# Mutating a helical minibinder against YuxK

The target was YuxK, a putative DCC family thiol-disulfide oxidoreductase from Roseibium, possibly just one domain of it.

Target sequence: MITVFYDGKCGLCSREINYFKNRQPLKSIAWCDIARDPSVLSQRNILQSEALMFMRVEDETGKVHSRVDAFIVMWGQFRGWRMLARFLSLPGVHALANTAYGYFARRRFEGYGHCKVAAENDGVTVPDLLRKNK

Starting design: MKELIKRLIRFIRREMRRTRRRIRRLERMLRRIRRRRRRPSRREEREERRLERRIRFLRDLLDIFKMMVAYLKFMLAAD

All structures and binding outcomes here came from computational prediction, not measurement.

The 79-residue binder met the target through its second helix. Binder F57, I64 and M67 covered target M83, W81, Y19 and E16, while binder Y71, F74 and M75 covered target L12, Y103, F104 and R108. Binder D60 and D63 formed salt bridges with target R23, and binder D79 with target R107. Binder R56 lay near the like-charged target R79.

Each design was compared with the parent, the best design up to that point.

## Design 1

Mutating I to M at position 64, Y to E at 71 and D to P at 79 gave a large predicted loss. No reliable pose emerged. Binder Y71 had rested on target L12 and F104 and hydrogen-bonded to E16, so glutamate plausibly removed packing and introduced repulsion. Proline also could not pair with target R107.

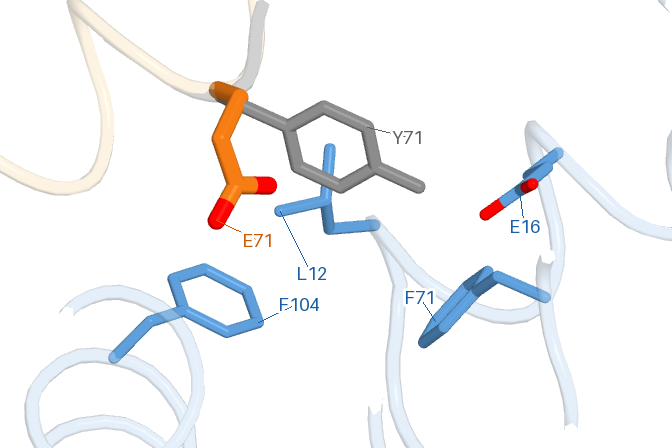
Y to E at position 71, overlaid on the parent's pose near target L12, E16, F71 and F104, with the old side chain gray, the new one orange and target residues blue. Only one of the repeated predictions is pictured each time, with dashes for its possible hydrogen bonds; a bond that most other predictions lack is treated as absent in the text.

## Design 2

R to D at position 53, M to F at 67 and K to E at 73 produced a predicted gain and became the parent. Binder F67 kept methionine's contacts with target E16, Y19 and W81 and added R15, perhaps because a ring suited those aromatic neighbors. The other two positions made no lasting contact but reduced the binder's positive charge. Binder M75 reached target R107, while D63 lost its bridge to target R23.

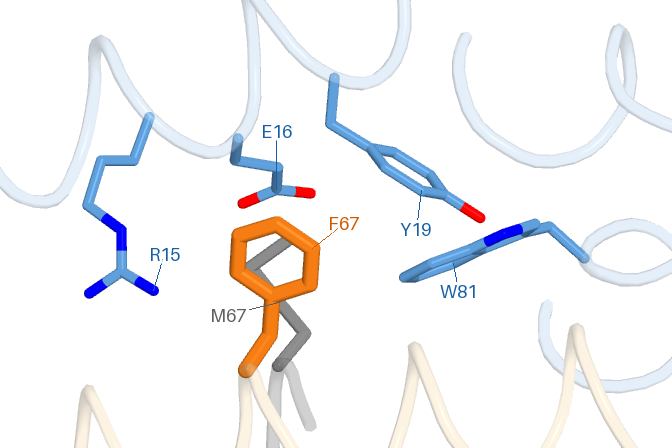
M to F at position 67, with target R15, E16, Y19 and W81.

## Design 3

With I to A at position 64 and F to M at 74, the score was essentially unchanged. Binder A64 still touched target W81, and M74 still covered target L12, F104 and R108. Binder F57 and D60 added contacts with target G80 and W81, respectively, possibly offsetting the lost bulk.

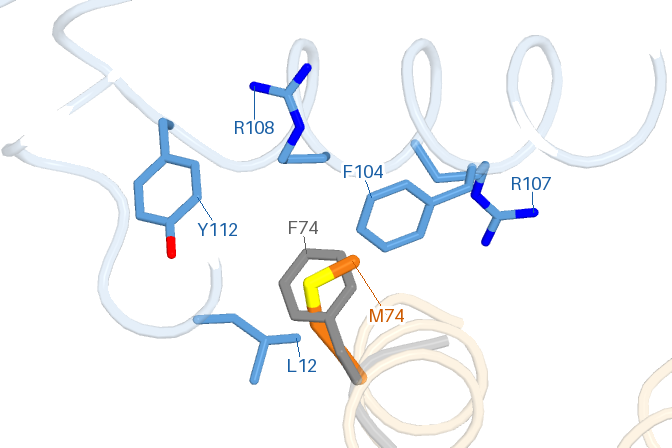
F to M at position 74, with target L12, F104, R107, R108 and Y112.

## Design 4

A design combining F to L at positions 67 and 74 with D to P at 79 was far inferior by the score. Its placement was uncertain. It gave up the rings against target W81 and F104 along with the bridge to target R107, and any of these could have mattered.

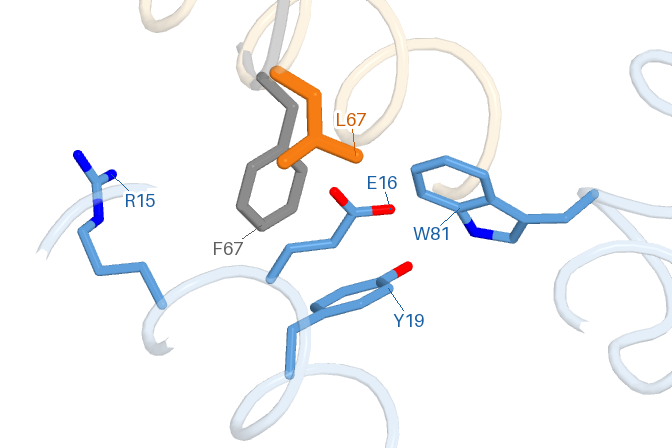
F to L at position 67, overlaid on the parent's pose near target R15, E16, Y19 and W81.

## Design 5

A to L at position 70, F to Q at 74 and D to S at 79 brought a large predicted loss, with no dependable pose. Binder A70 had only grazed target L12 and R15, where leucine may have been crowded. Glutamine put a polar group by target L12 and F104, and serine lacked the charge for target R107.

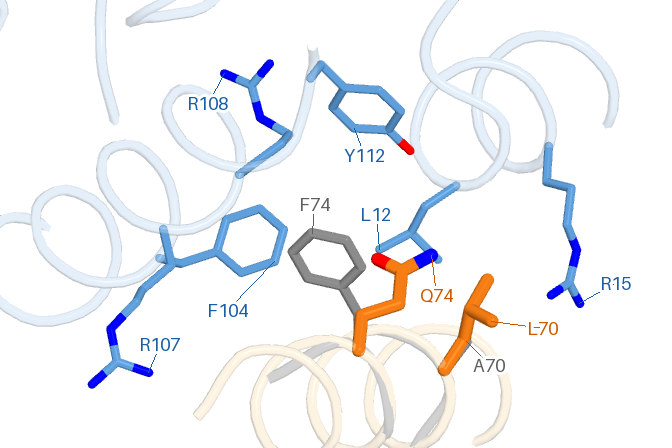
F to Q at position 74 and A to L at 70, overlaid on the parent's pose near target L12, R15, F104, R107, R108 and Y112.

## Design 6

Changing F to M at position 67 and M to F at 75 left the design far inferior by the score. It could not be placed confidently. Since the starting design had docked with M67, suspicion fell on position 75, where a rigid ring might not fit against target Y103, F104 and R107.

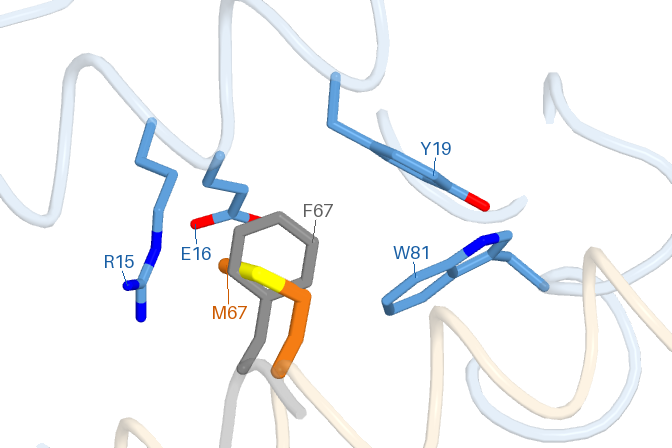
F to M at position 67, with target R15, E16, Y19 and W81.

## Design 7

D to E at position 63 and F to M at 74 caused a large predicted loss. No trustworthy pose was found. M74 had been tolerated in design 3, albeit alongside A64, which pointed tentatively to E63. Its extra carbon may have spoiled the hydrogen bond that binder D63 made with target Y19.

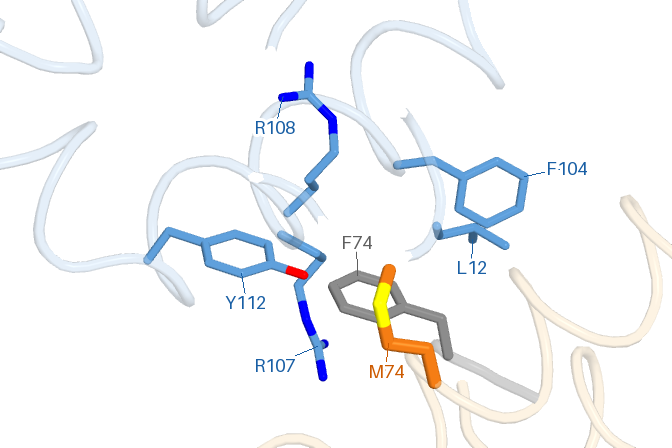
F to M at position 74, with target L12, F104, R107, R108 and Y112.

## Design 8

The pair F to Q at position 67 and M to T at 75 was far inferior by the score, and the pose was unresolved. Both mutations put polar side chains on largely aromatic surfaces, at target Y19 and W81 and at Y103 and F104, probably weakening the packing.

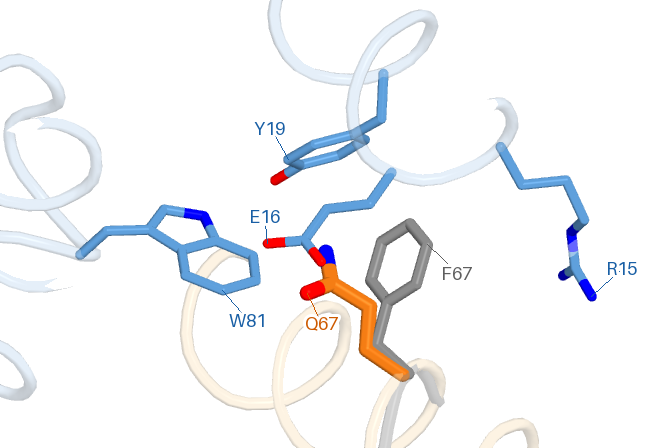
F to Q at position 67, overlaid on the parent's pose near target R15, E16, Y19 and W81.

## Design 9

A single mutation, R to E at position 56, yielded a predicted gain and was carried forward. Binder R56 had held no persistent contact in the parent, and E56 only brushed target R79. The benefit was probably electrostatic, since opposite charges attract even without close packing.

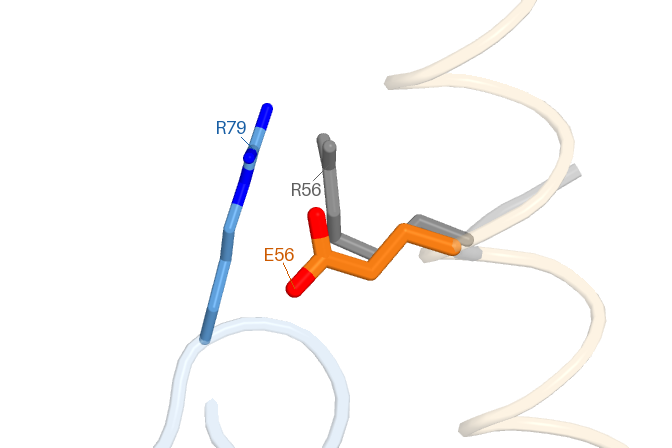
R to E at position 56, with target R79.

## Design 10

With I to F at positions 5 and 64, the design was superior by the score and became the parent. Binder F64 kept target W81 and L84 and reached W75, apparently filling more of that hydrophobic patch. F5, on the first helix, lightly touched target Y103. Binder F57 and D60 gained contacts at target G80 and W81, while binder F74 and A78 left target R107.

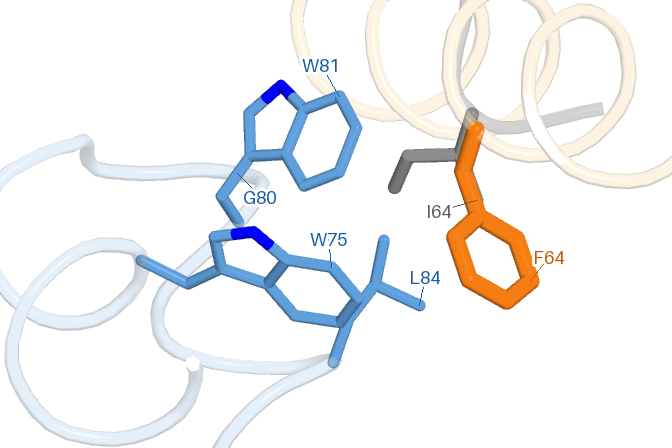
I to F at position 64, with target W75, G80, W81 and L84.

## Design 11

A large predicted loss followed D to E at position 53 and M to Q at 75. No reliable pose remained. Binder D53 had by now formed a salt bridge with target R79, and glutamate preserved that charge. The likelier cause was polar glutamine replacing methionine against target Y103, F104 and R107.

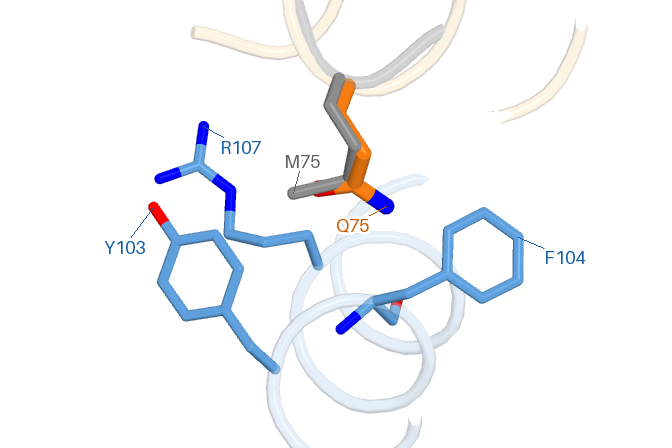
M to Q at position 75, overlaid on the parent's pose near target Y103, F104 and R107.

## Design 12

D to V at position 53 and D to W at 63 proved far inferior by the score. Binder W63 lay against target E16, Y19 and W81 but gave up the hydrogen bond to Y19, which binder D60 took over. Binder positions 53 and 56 both lost salt bridges to target R79, and F57 and D60 lost interactions with target G80. Added packing, including some from the first helix, apparently did not compensate.

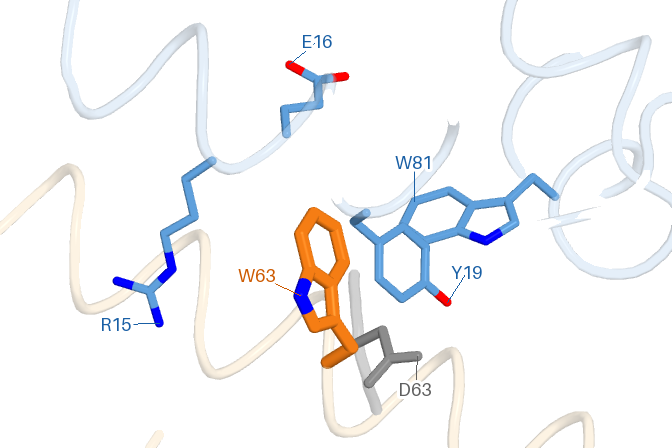
D to W at position 63, with target R15, E16, Y19 and W81.

## Design 13

Mutating D to W at position 60 and F to W at 67 led to a large predicted loss, without a credible pose. Binder D60 had bridged to target R23 and hydrogen-bonded to the backbone of G80. Tryptophan may have been too bulky so near that backbone, or between target Y19 and W81 at position 67.

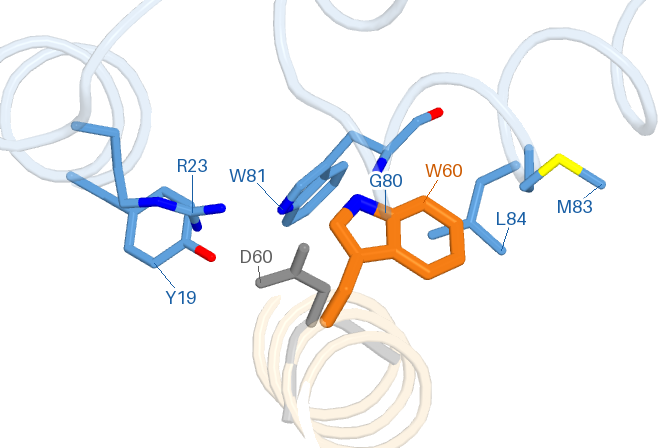
D to W at position 60, overlaid on the parent's pose near target Y19, R23, G80, W81, M83 and L84.

## Design 14

D to A at position 60 and F to W at 74 gave a predicted gain, making this the parent. Binder A60 still sat on target G80 and W81, so aspartate's polar bonds appeared dispensable. W74 left target F104 but kept L12 and R108 and added R107, G111 and Y112, a surface plausibly suited to a broad ring. Binder Y71 gained a hydrogen bond to target R108 and L72 reached target F104, while binder F57, F64 and F67 each shed a contact.

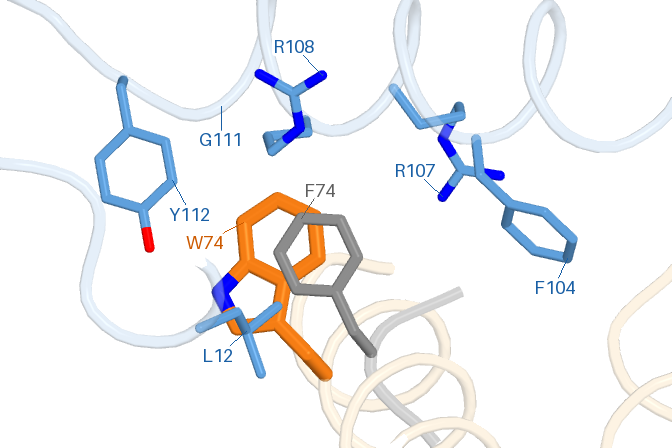
F to W at position 74, with target L12, F104, R107, R108, G111 and Y112.

## Design 15

R to K at position 59 left the score about level. Both side chains were positive, and neither engaged the target consistently. Binder Y71 lost its packing on target F104 and its hydrogen bond to R108, at no evident cost.

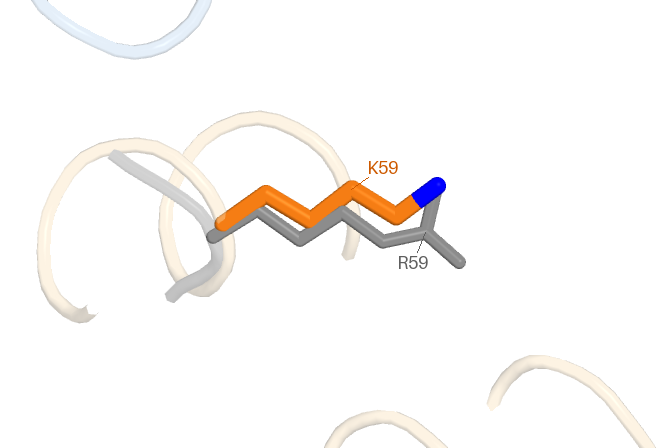
R to K at position 59, with no target residue close enough to draw.

## Design 16

For F to V at position 57 and W to T at 74, neither a gain nor a loss was predicted. Binder V57 kept target M83 but lost L84, T74 retained only target L12, and Y71 lost its hydrogen bond to target R108. The contacts did not explain why this cost so little, and the result cautioned against crediting design 14 to W74 alone.

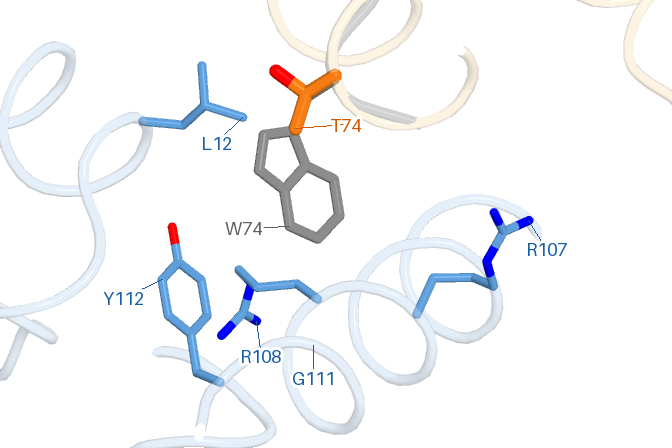
W to T at position 74, with target L12, R107, R108, G111 and Y112.

## Design 17

M to G at position 1 and L to E at 72 made no appreciable difference to the score. Binder M1's faint touch on target Y103 and L72's packing on target F104 both disappeared, suggesting that they were peripheral.

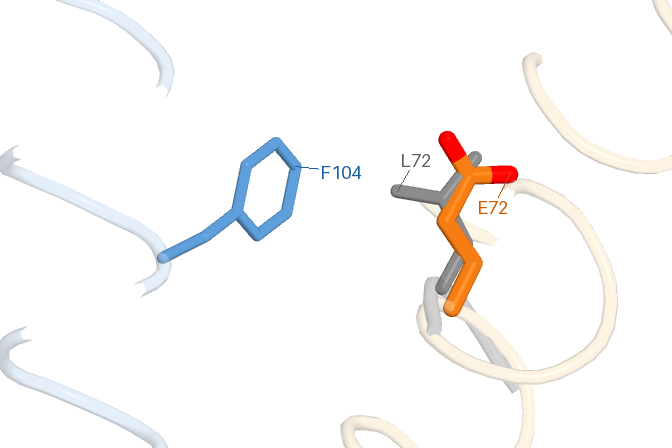
L to E at position 72, with target F104.

## Design 18

V to I at position 69 was on a par with the parent by the score. Neither residue held a contact with the target, so the extra carbon presumably had little to act on.

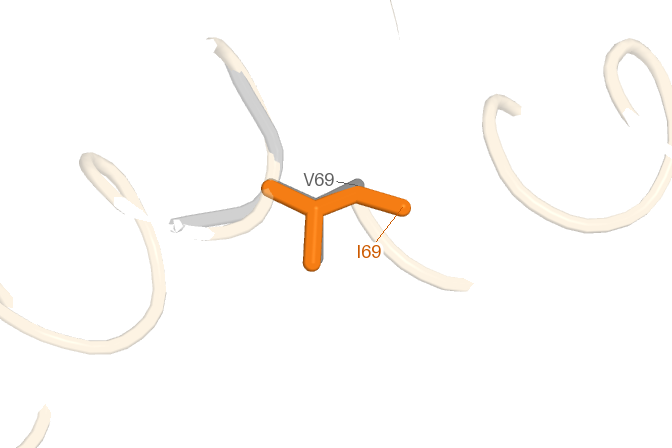
V to I at position 69, with no target residue close enough to draw.

## The final design and the target's preferences

Design 14 was the best overall, a large predicted gain over the start, with a confidently modelled interface. It carried the new binder residues F5, D53, E56, A60, F64, F67, E73 and W74.

Final sequence: MKELFKRLIRFIRREMRRTRRRIRRLERMLRRIRRRRRRPSRREEREERRLEDRIEFLRALLDFFKFMVAYLEWMLAAD

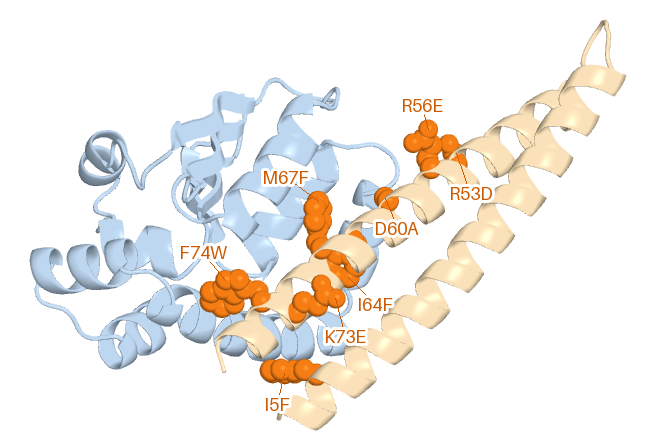
The final complex, with the target pale blue, the binder pale orange and side chains that differ from the start as orange spheres.

The predictions favored a hydrophobic helix face spanning two patches. At one, binder F64 and F67 flanked target W81, with small A60 over target G80. At the other, binder Y71, W74 and M75 covered target L12, F104, R107 and R108. Aromatics at 64, 67 and 74 each appeared in a gain, though never alone, and 57, 64 and 74 also tolerated smaller residues.

Around this core, the predictions favored acidic residues at binder 53 and 56 near target R79, with 56 the only isolated gain. They also favored keeping binder D63 for target Y19 and binder D79 for target R107. Binder positions 1, 59, 69 and 72 tolerated the mutations tried.

The changes to avoid were replacing binder D63, Y71, M75 or D79, putting glutamine at 67, or putting tryptophan at both 60 and 67. Each occurred only in large predicted losses, but always among multiple mutations, so individual blame remained an inference.